# Fitting a nanobody to archaeal SRP19

How can one binder suit greasy side chains, exposed backbone and charged helices at once? This site has all three, and burying a polar group is costly unless it finds a partner. The target is SRP19, a signal recognition particle subunit from a Thermoplasmata archaeon. All structures and binding outcomes here are computed predictions, not measurements.

Target sequence: MPDHLYVYPTYLERGASRQDGRRIPATLALENASHEEIEAAARRLGFTATDEPNKQYPRTAFDSAGRVKIQKPPSMPKTRVLRALAEEIRRGRGRSGKP

Starting nanobody: QVQLVETGGGLVQPGGSLKLSCAASGSISNFFFAGWYRQAPGKQRELVATMILEIDTDSEDSVKGRFTISRDNAKNTVYLQMNSLKPEDTAVYYCNAVRRYSPPTEYWGQGTQVTVSS

Predicted structure:
């Protein structure tokens, strides 16, 4: 019944090209996005999220950056979820680095 | 259980404006997603506009620049402002919202008719 969305750090990574797997505009993307940050952001936004630290994005077999499995309601577009995650991570980074 | 009730539909001339409201019977502070969909006769239901926690709003290409989604948490209400209406916008408009906590629960309204005609 629930849709699942697997979110790899590469999807949100500013240093990755679209060909490398980035799935949001570079202007919204993050430097050094991590699976831990994705999980935390997903939970703050209200998603059910499961961290899978041993799964890696297939583009490069040596990359063990993990992924997060997010339970997504069917009506919610995947691209909106990815953009929301990036913005929530950015907001969290600004809060912890700046009062 | 949360119920969503749409209001604000009706008959309007081309070029006119309407503002749809989607009022929740429970607390909307637990919403993290809201969407407006429409279904014209003989067509599939289609997404019109979405909002996530007021940090990301967007409208679909067919209505971009004309329709804007917003919300008022104090009133437990989500809105769709529709400007420059065209006969092609004639449809039943449905509100959809997702509550934040586990498990996330989708709610749909009953729909409100919008008719754009001379």

Numbering is sequential along each chain and follows no antibody scheme. Mutations are always in the nanobody, mostly in its binding loops, CDR1 to CDR3, and the residues they contact are the target's. Each variant is built on and compared with the reference, the best design so far.

## Variant 1

In CDR1, Phe32 rests on the target's Gly46, Phe47 and Met76, and Phe33 on Met76 and Pro77. In CDR3, Val98 touches Pro73 and Met76, and Ser102 hydrogen-bonds to Thr48. What follows from changing phenylalanine 32 to isoleucine, phenylalanine 33 to methionine, valine 98 to lysine and serine 102 to tryptophan?

The modelled interaction gets weaker, with no reliable binding arrangement. Lysine's charge may suit nonpolar neighbours poorly, but any of the mutations could be responsible.

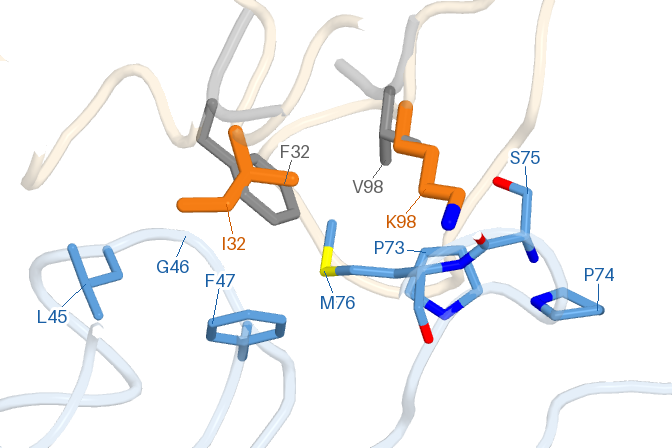
Phenylalanine 32 to isoleucine and valine 98 to lysine are overlaid on the earlier pose, with old side chains gray, new ones orange and target residues, including Phe47, Pro73 and Met76, blue. Each close-up shows one of several predicted models, with close polar atoms joined by dashes; some don't hold up in repeat predictions, and the text doesn't count them.

## Variant 2

CDR2's Leu53 touches the target's Leu45, and Asp56 forms a salt bridge with Arg83. CDR3's Asn96 and Ser102 hydrogen-bond to Ser75 and Thr48, respectively. How does the design fare with leucine 53 to isoleucine, aspartate 56 to serine, asparagine 96 to aspartate and serine 102 to glutamate?

Predicted affinity hardly moves. Ile53 loses contact, Ser56 hydrogen-bonds to Arg80 and Glu87, Asp96 holds Ser75, and Glu102 leans on Thr48. New polar contacts may offset those lost.

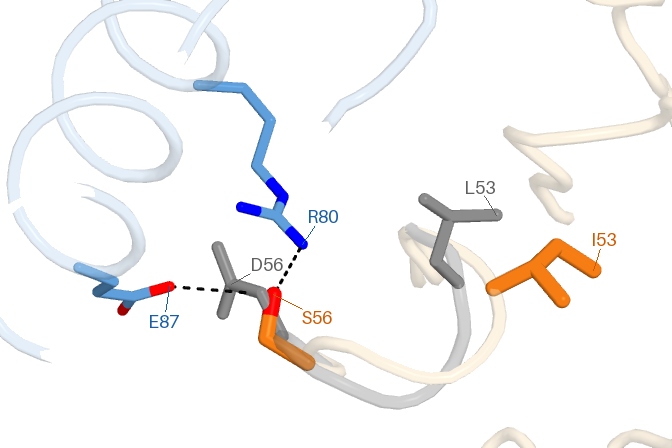
Aspartate 56 to serine and leucine 53 to isoleucine appear near target Arg80 and Glu87, with the old binder superimposed on the new pose.

## Variant 3

The nanobody's Asp56 pairs with the target's Arg83. What does aspartate 56 to valine do alone?

Predicted affinity falls, and no dependable pose emerges. Since serine was tolerated in variant 2, this charged neighbourhood may call for a polar side chain more than for the salt bridge itself.

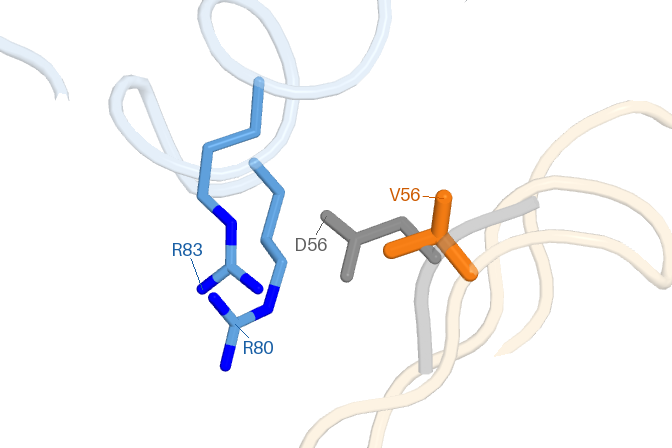
Aspartate 56 to valine is overlaid on the earlier pose beside target Arg80 and Arg83.

## Variant 4

Ile55 touches the target's Ala84, Asp58 pairs with Arg80 and Arg83, Val98 meets Pro73 and Met76, and Pro104 grazes Thr48 and Pro73. What comes of isoleucine 55 to threonine, aspartate 58 to glycine, valine 98 to asparagine and proline 104 to asparagine?

The modelled interaction stays about as strong. The nanobody shifts, Gly58 loses contact, and the other new residues only brush the target. Asp58's salt bridges seem dispensable, perhaps because water competes for exposed charges.

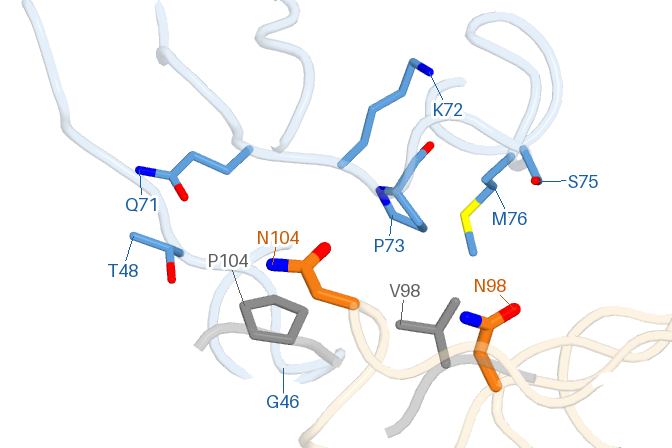
Proline 104 to asparagine and valine 98 to asparagine are shown near target Gln71, Lys72 and Pro73.

## Variant 5

CDR3's Pro104 lightly touches the target's Thr48 and Pro73. What is the effect of proline 104 to glutamine?

Predicted affinity is essentially unchanged. Gln104 reaches the target's Pro2 and the nanobody's Pro103 meets Pro73, while Asn96 and Ser102 lose their hydrogen bonds. These gains and losses may cancel.

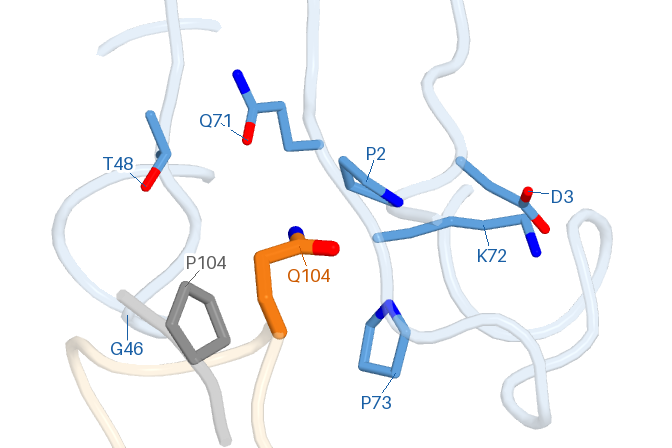
Proline 104 to glutamine is shown with target Pro2, Thr48 and Pro73.

## Variant 6

Phe33 covers the target's Met76 and Pro77, Ile52 meets Arg80 and Ala84, Asp58 pairs with Arg80 and Arg83, and Arg100 touches Gly46. What happens with phenylalanine 33 to leucine, isoleucine 52 to tyrosine, aspartate 58 to alanine and arginine 100 to tryptophan?

The modelled interaction is comparable, in a shifted pose. Tyr52 lies along the target's helix, hydrogen-bonding to Glu88 and Arg91. Leu33 reaches Arg80 and Ala84, and Trp100 meets Leu45. However, the nanobody's Tyr37 and Asn96 lose their hydrogen bonds to Ser75, apparently trading one grip for another.

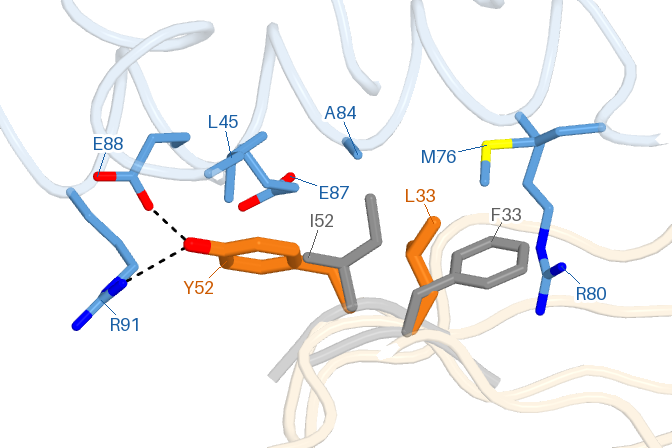
Isoleucine 52 to tyrosine and phenylalanine 33 to leucine appear near target Met76, Glu88 and Arg91, with the old binder superimposed on the new pose.

## Variant 7

Phe32 and Phe33 share the target's Met76, Leu53 touches Leu45, and Arg100 touches Gly46. Where do phenylalanine 32 to aspartate, phenylalanine 33 to threonine, leucine 53 to isoleucine and arginine 100 to methionine lead?

Predicted affinity falls, and the binding mode is uncertain. Replacing CDR1's rings with small polar groups plausibly leaves a greasy patch uncovered, though no mutation is isolated.

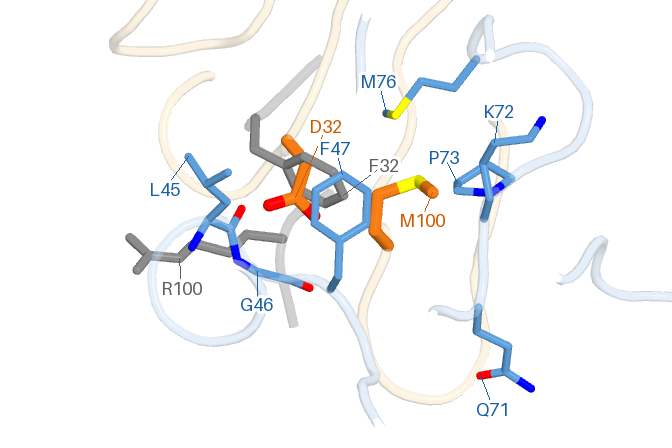
Arginine 100 to methionine and phenylalanine 32 to aspartate are overlaid on the earlier pose near target Gly46, Phe47 and Met76.

## Variant 8

Phe33 touches the target's Met76 and Pro77, Ile55 touches Ala84, and Arg100 touches Gly46. CDR3's Glu106 meets Pro73 and hydrogen-bonds to Ser75. What results from phenylalanine 33 to tyrosine, isoleucine 55 to phenylalanine, arginine 100 to lysine and glutamate 106 to arginine?

The modelled interaction gets weaker and yields no trustworthy pose. Arginine cannot accept hydrogen bonds as glutamate does, making position 106 one suspect.

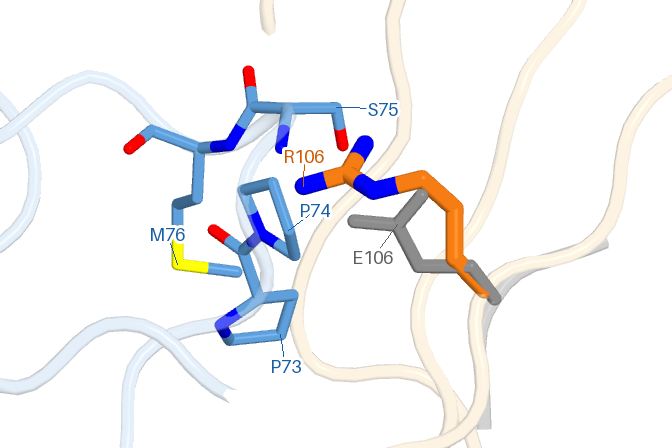
Glutamate 106 to arginine is overlaid on the earlier pose beside target Pro73 and Ser75.

## Variant 9

CDR3's Val98 sits against the target's Pro73 and Met76. What does valine 98 to alanine do?

Predicted affinity rises, and this variant becomes the reference. Ala98 touches only Pro73, so added contact at this position cannot explain the gain. A smaller side chain may let the surrounding residues settle more comfortably.

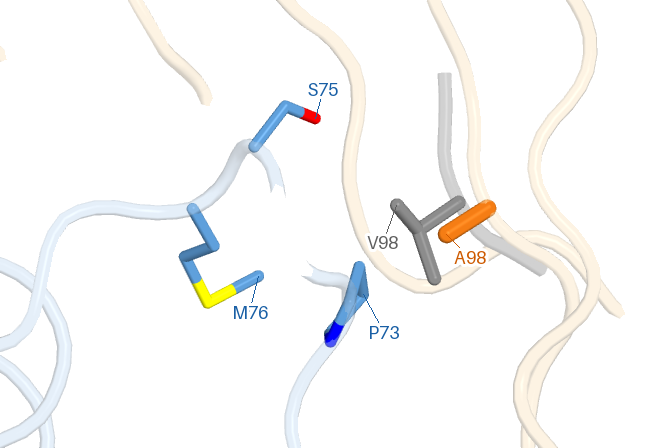
Valine 98 to alanine is shown with target Pro73, Ser75 and Met76.

## Variant 10

CDR2's Ile55 now skims the target's Glu88 and Arg91. How does isoleucine 55 to leucine compare?

The modelled interaction is much the same, so the mutation is not kept. Leu55 finds no lasting contact, although the nanobody's Asp56 pairs with Arg91 and Pro104 meets Lys72. Swapping similar side chains at a loose contact probably matters little.

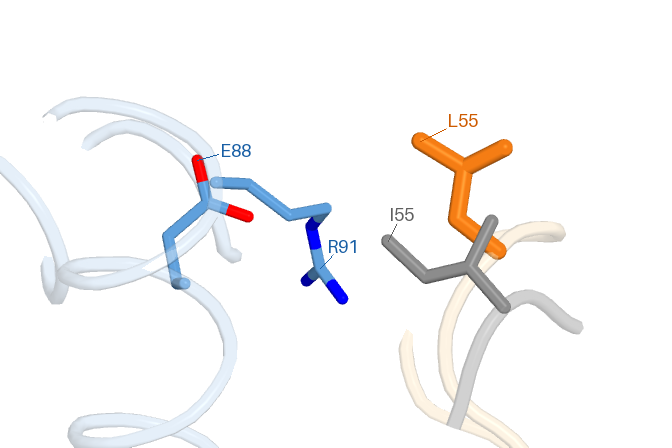
Isoleucine 55 to leucine is shown near target Glu88 and Arg91.

## Variant 11

Phe32 now touches the target's Gly46, Phe47 and Pro73. CDR2's Glu54 has no regular partner, while CDR3's Tyr101 grazes Thr48 and Pro104 meets Pro2 and Pro73. What follows from phenylalanine 32 to leucine, glutamate 54 to alanine, tyrosine 101 to proline and proline 104 to glycine?

The modelled interaction gets stronger, and all four mutations enter the reference. Leu32 adds Met76 to its contacts, Ala54 meets Leu45, Pro101 brushes Gly46 and Thr48, and Gly104 sits free. The nanobody's Ser102 gains contact with Phe47 and a backbone-to-backbone hydrogen bond with Gly46. Moving the proline may reshape CDR3 favorably, but the credit cannot be divided.

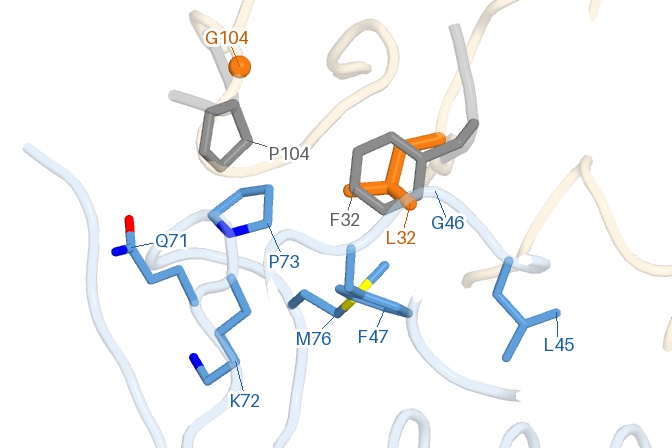
Phenylalanine 32 to leucine and proline 104 to glycine are shown with target Gly46, Phe47, Pro73 and Met76.

## Variant 12

In CDR2, Thr50 touches the target's Arg80, and Ile52 meets Phe47, Met76 and Arg80. Ser102 hydrogen-bonds to Gly46, Thr48 and Gln71. What comes of threonine 50 to aspartate, isoleucine 52 to leucine and serine 102 to isoleucine?

Predicted affinity falls. Asp50 forms a salt bridge with Arg80, and Ile102 makes broad contact but loses the hydrogen bond to Gln71. Leu52 leaves Phe47 and Met76 for Ala84. The lost nonpolar fit and serine hydroxyl may outweigh the additions.

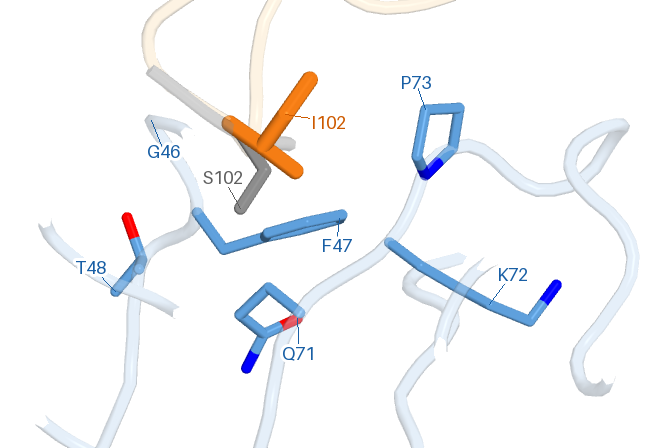
Serine 102 to isoleucine is shown with target Gly46, Thr48, Gln71 and Pro73.

## Variant 13

Glu106 rests against the target's Pro73 and hydrogen-bonds to both the backbone and side chain of Ser75. What does glutamate 106 to isoleucine do?

The modelled interaction gets weaker. Ile106 merely brushes Pro73 and Pro74. With only this mutation made, the likely cause is that a hydrocarbon side chain cannot satisfy Ser75.

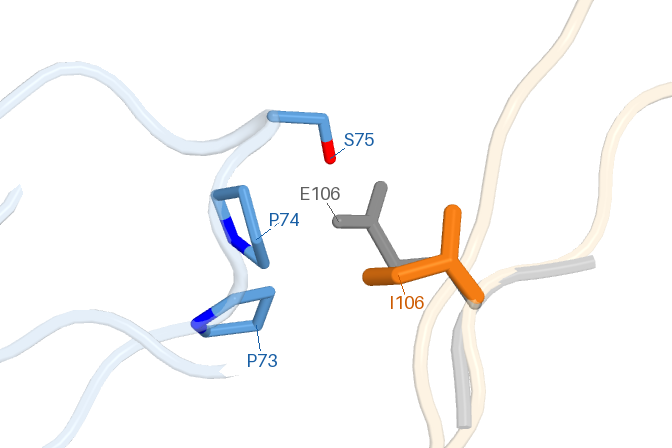
Glutamate 106 to isoleucine is shown beside target Pro73, Pro74 and Ser75.

## Variant 14

In CDR3, Arg99 has no consistent contact, Arg100 touches the target's Gly46, and Glu106 holds Ser75. How do arginine 99 to leucine, arginine 100 to lysine and glutamate 106 to glycine fare?

Predicted affinity drops. Leu99 stays free and Lys100 keeps Gly46, but Gly106 touches nothing and Ser102 loses its backbone bond to Gly46. Given variant 13, removing glutamate is the likeliest cause.

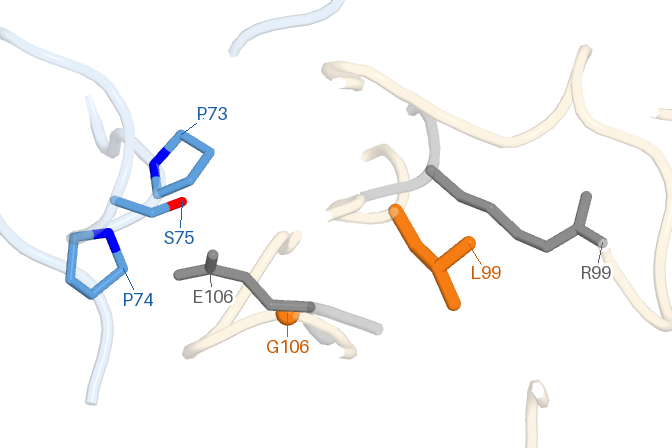
Glutamate 106 to glycine and arginine 99 to leucine are shown with target Pro73, Pro74 and Ser75.

## Variant 15

Ile55 now meets the target's Leu45, Ala84 and Arg91. Arg100 touches Gly46, Ser102 bonds to Gly46, Thr48 and Gln71, and Pro103 touches Pro2. What happens with isoleucine 55 to threonine, arginine 100 to serine, serine 102 to arginine and proline 103 to lysine?

The modelled interaction gets much weaker. Thr55 and Lys103 lose contact, while Ser100 and Arg102 only skim Thr48. Arginine may be too long for serine's close backbone pairing, though the other losses could contribute.

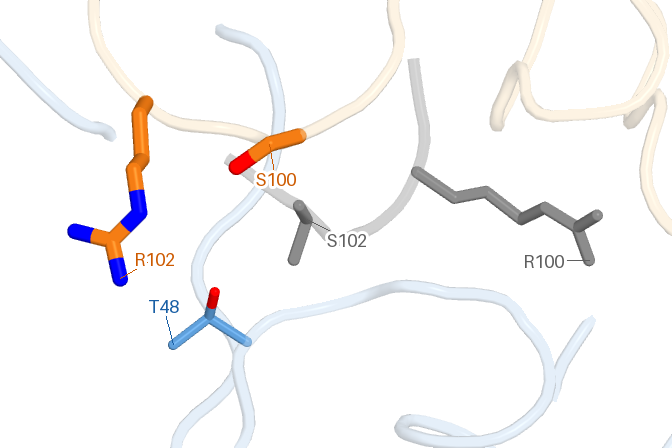
Serine 102 to arginine and arginine 100 to serine appear near target Thr48, with the old binder superimposed on the new pose.

## Variant 16

CDR2's Ile52 nestles against the target's Phe47, Met76 and Arg80. What is the effect of isoleucine 52 to arginine?

Predicted affinity falls sharply, leaving no credible pose. The mutation probably forces a positive charge into a greasy patch beside another arginine. Bulk alone seems a poorer explanation, since tyrosine was accommodated in variant 6's shifted pose.

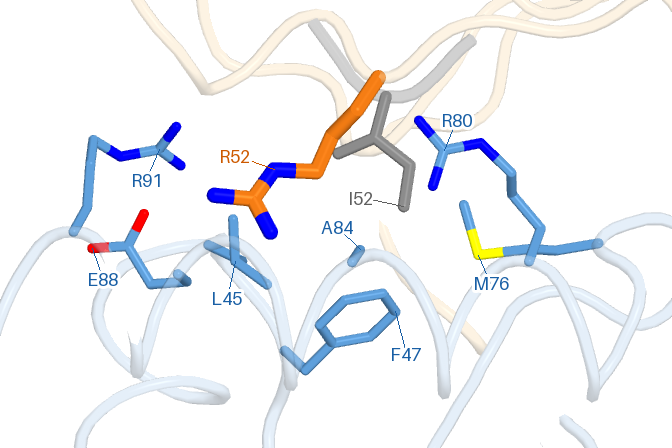
Isoleucine 52 to arginine is overlaid on the earlier pose among target Phe47, Met76 and Arg80.

## Variant 17

Leu32 covers the target's Gly46, Phe47, Pro73 and Met76, Pro101 grazes Gly46 and Thr48, and Glu106 holds Ser75. What results from leucine 32 to glutamine, proline 101 to phenylalanine and glutamate 106 to glutamine?

The modelled interaction weakens. Gln106 preserves the Ser75 bonds, and Gln32 bonds to Leu45's backbone but abandons Pro73 and Met76. Phe101 brushes Thr48, while Ser102 loses its bond to Gly46. Poorer nonpolar cover and a less constrained CDR3 may both contribute.

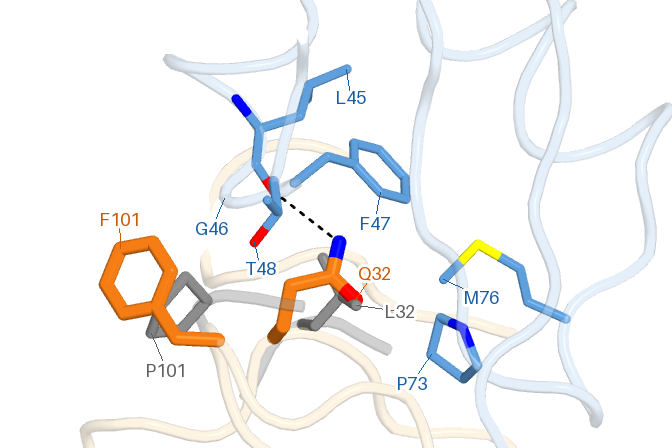
Leucine 32 to glutamine and proline 101 to phenylalanine are shown near target Leu45, Phe47, Thr48 and Met76.

## Variant 18

Thr50 touches the target's Arg80, Ile55 meets Leu45, Ala84 and Arg91, and Arg100 touches Gly46. What follows from threonine 50 to isoleucine, isoleucine 55 to leucine and arginine 100 to lysine?

Predicted affinity rises, and all three mutations are kept. Ile50 adds contact with Met76, Leu55 exchanges Arg91 for Glu87, and Lys100 stays on Gly46. Better cover of Met76 is a plausible reason, although position 50 is never tested alone.

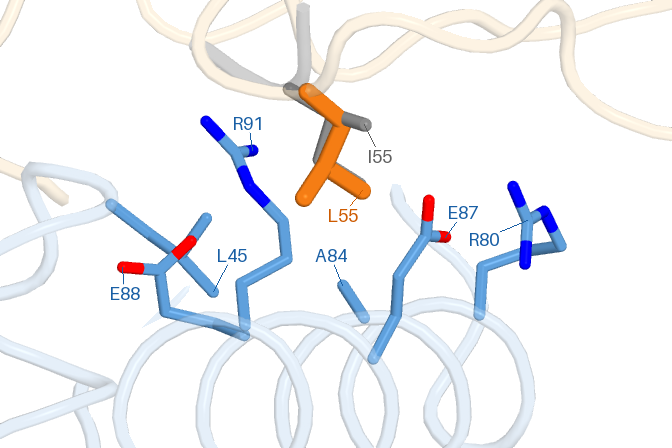
Isoleucine 55 to leucine is shown with target Leu45, Ala84 and Glu87.

## The final design and the target's preferences

Variant 18, which carries the mutations of variants 9 and 11 as well, is the best overall. Its interface is confidently modelled, and its predicted affinity is far above the starting nanobody's.

Final sequence: QVQLVETGGGLVQPGGSLKLSCAASGSISNFLFAGWYRQAPGKQRELVAIMILALDTDSEDSVKGRFTISRDNAKNTVYLQMNSLKPEDTAVYYCNAARKPSPGTEYWGQGTQVTVSS

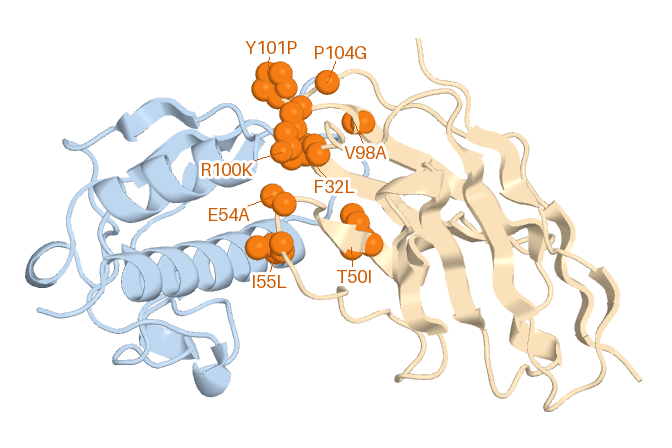
The whole final complex shows the target in pale blue, the nanobody in pale orange and side chains that differ from the start as orange spheres.

The predictions favor nonpolar side chains at nanobody positions 32, 33, 50 and 52, covering the target's Phe47, Pro73 and Met76, with Ala54 and Leu55 against its Leu45. At position 98 they prefer alanine to valine.

They also favor specific hydrogen bonds around that core. The nanobody's Glu106, Asn96 and framework Tyr37 hold the target's Ser75. Its small, polar Ser102 pairs with Gly46, Thr48 and Gln71, possibly helped by Pro101 and Gly104.

Single mutations argue against arginine at nanobody position 52, isoleucine at 106 and, in the starting design, valine at 56. Combined mutations caution, less firmly, against polar residues at 32 and bulky ones at 102. A new salt bridge or broader contact does not by itself ensure a stronger modelled interaction.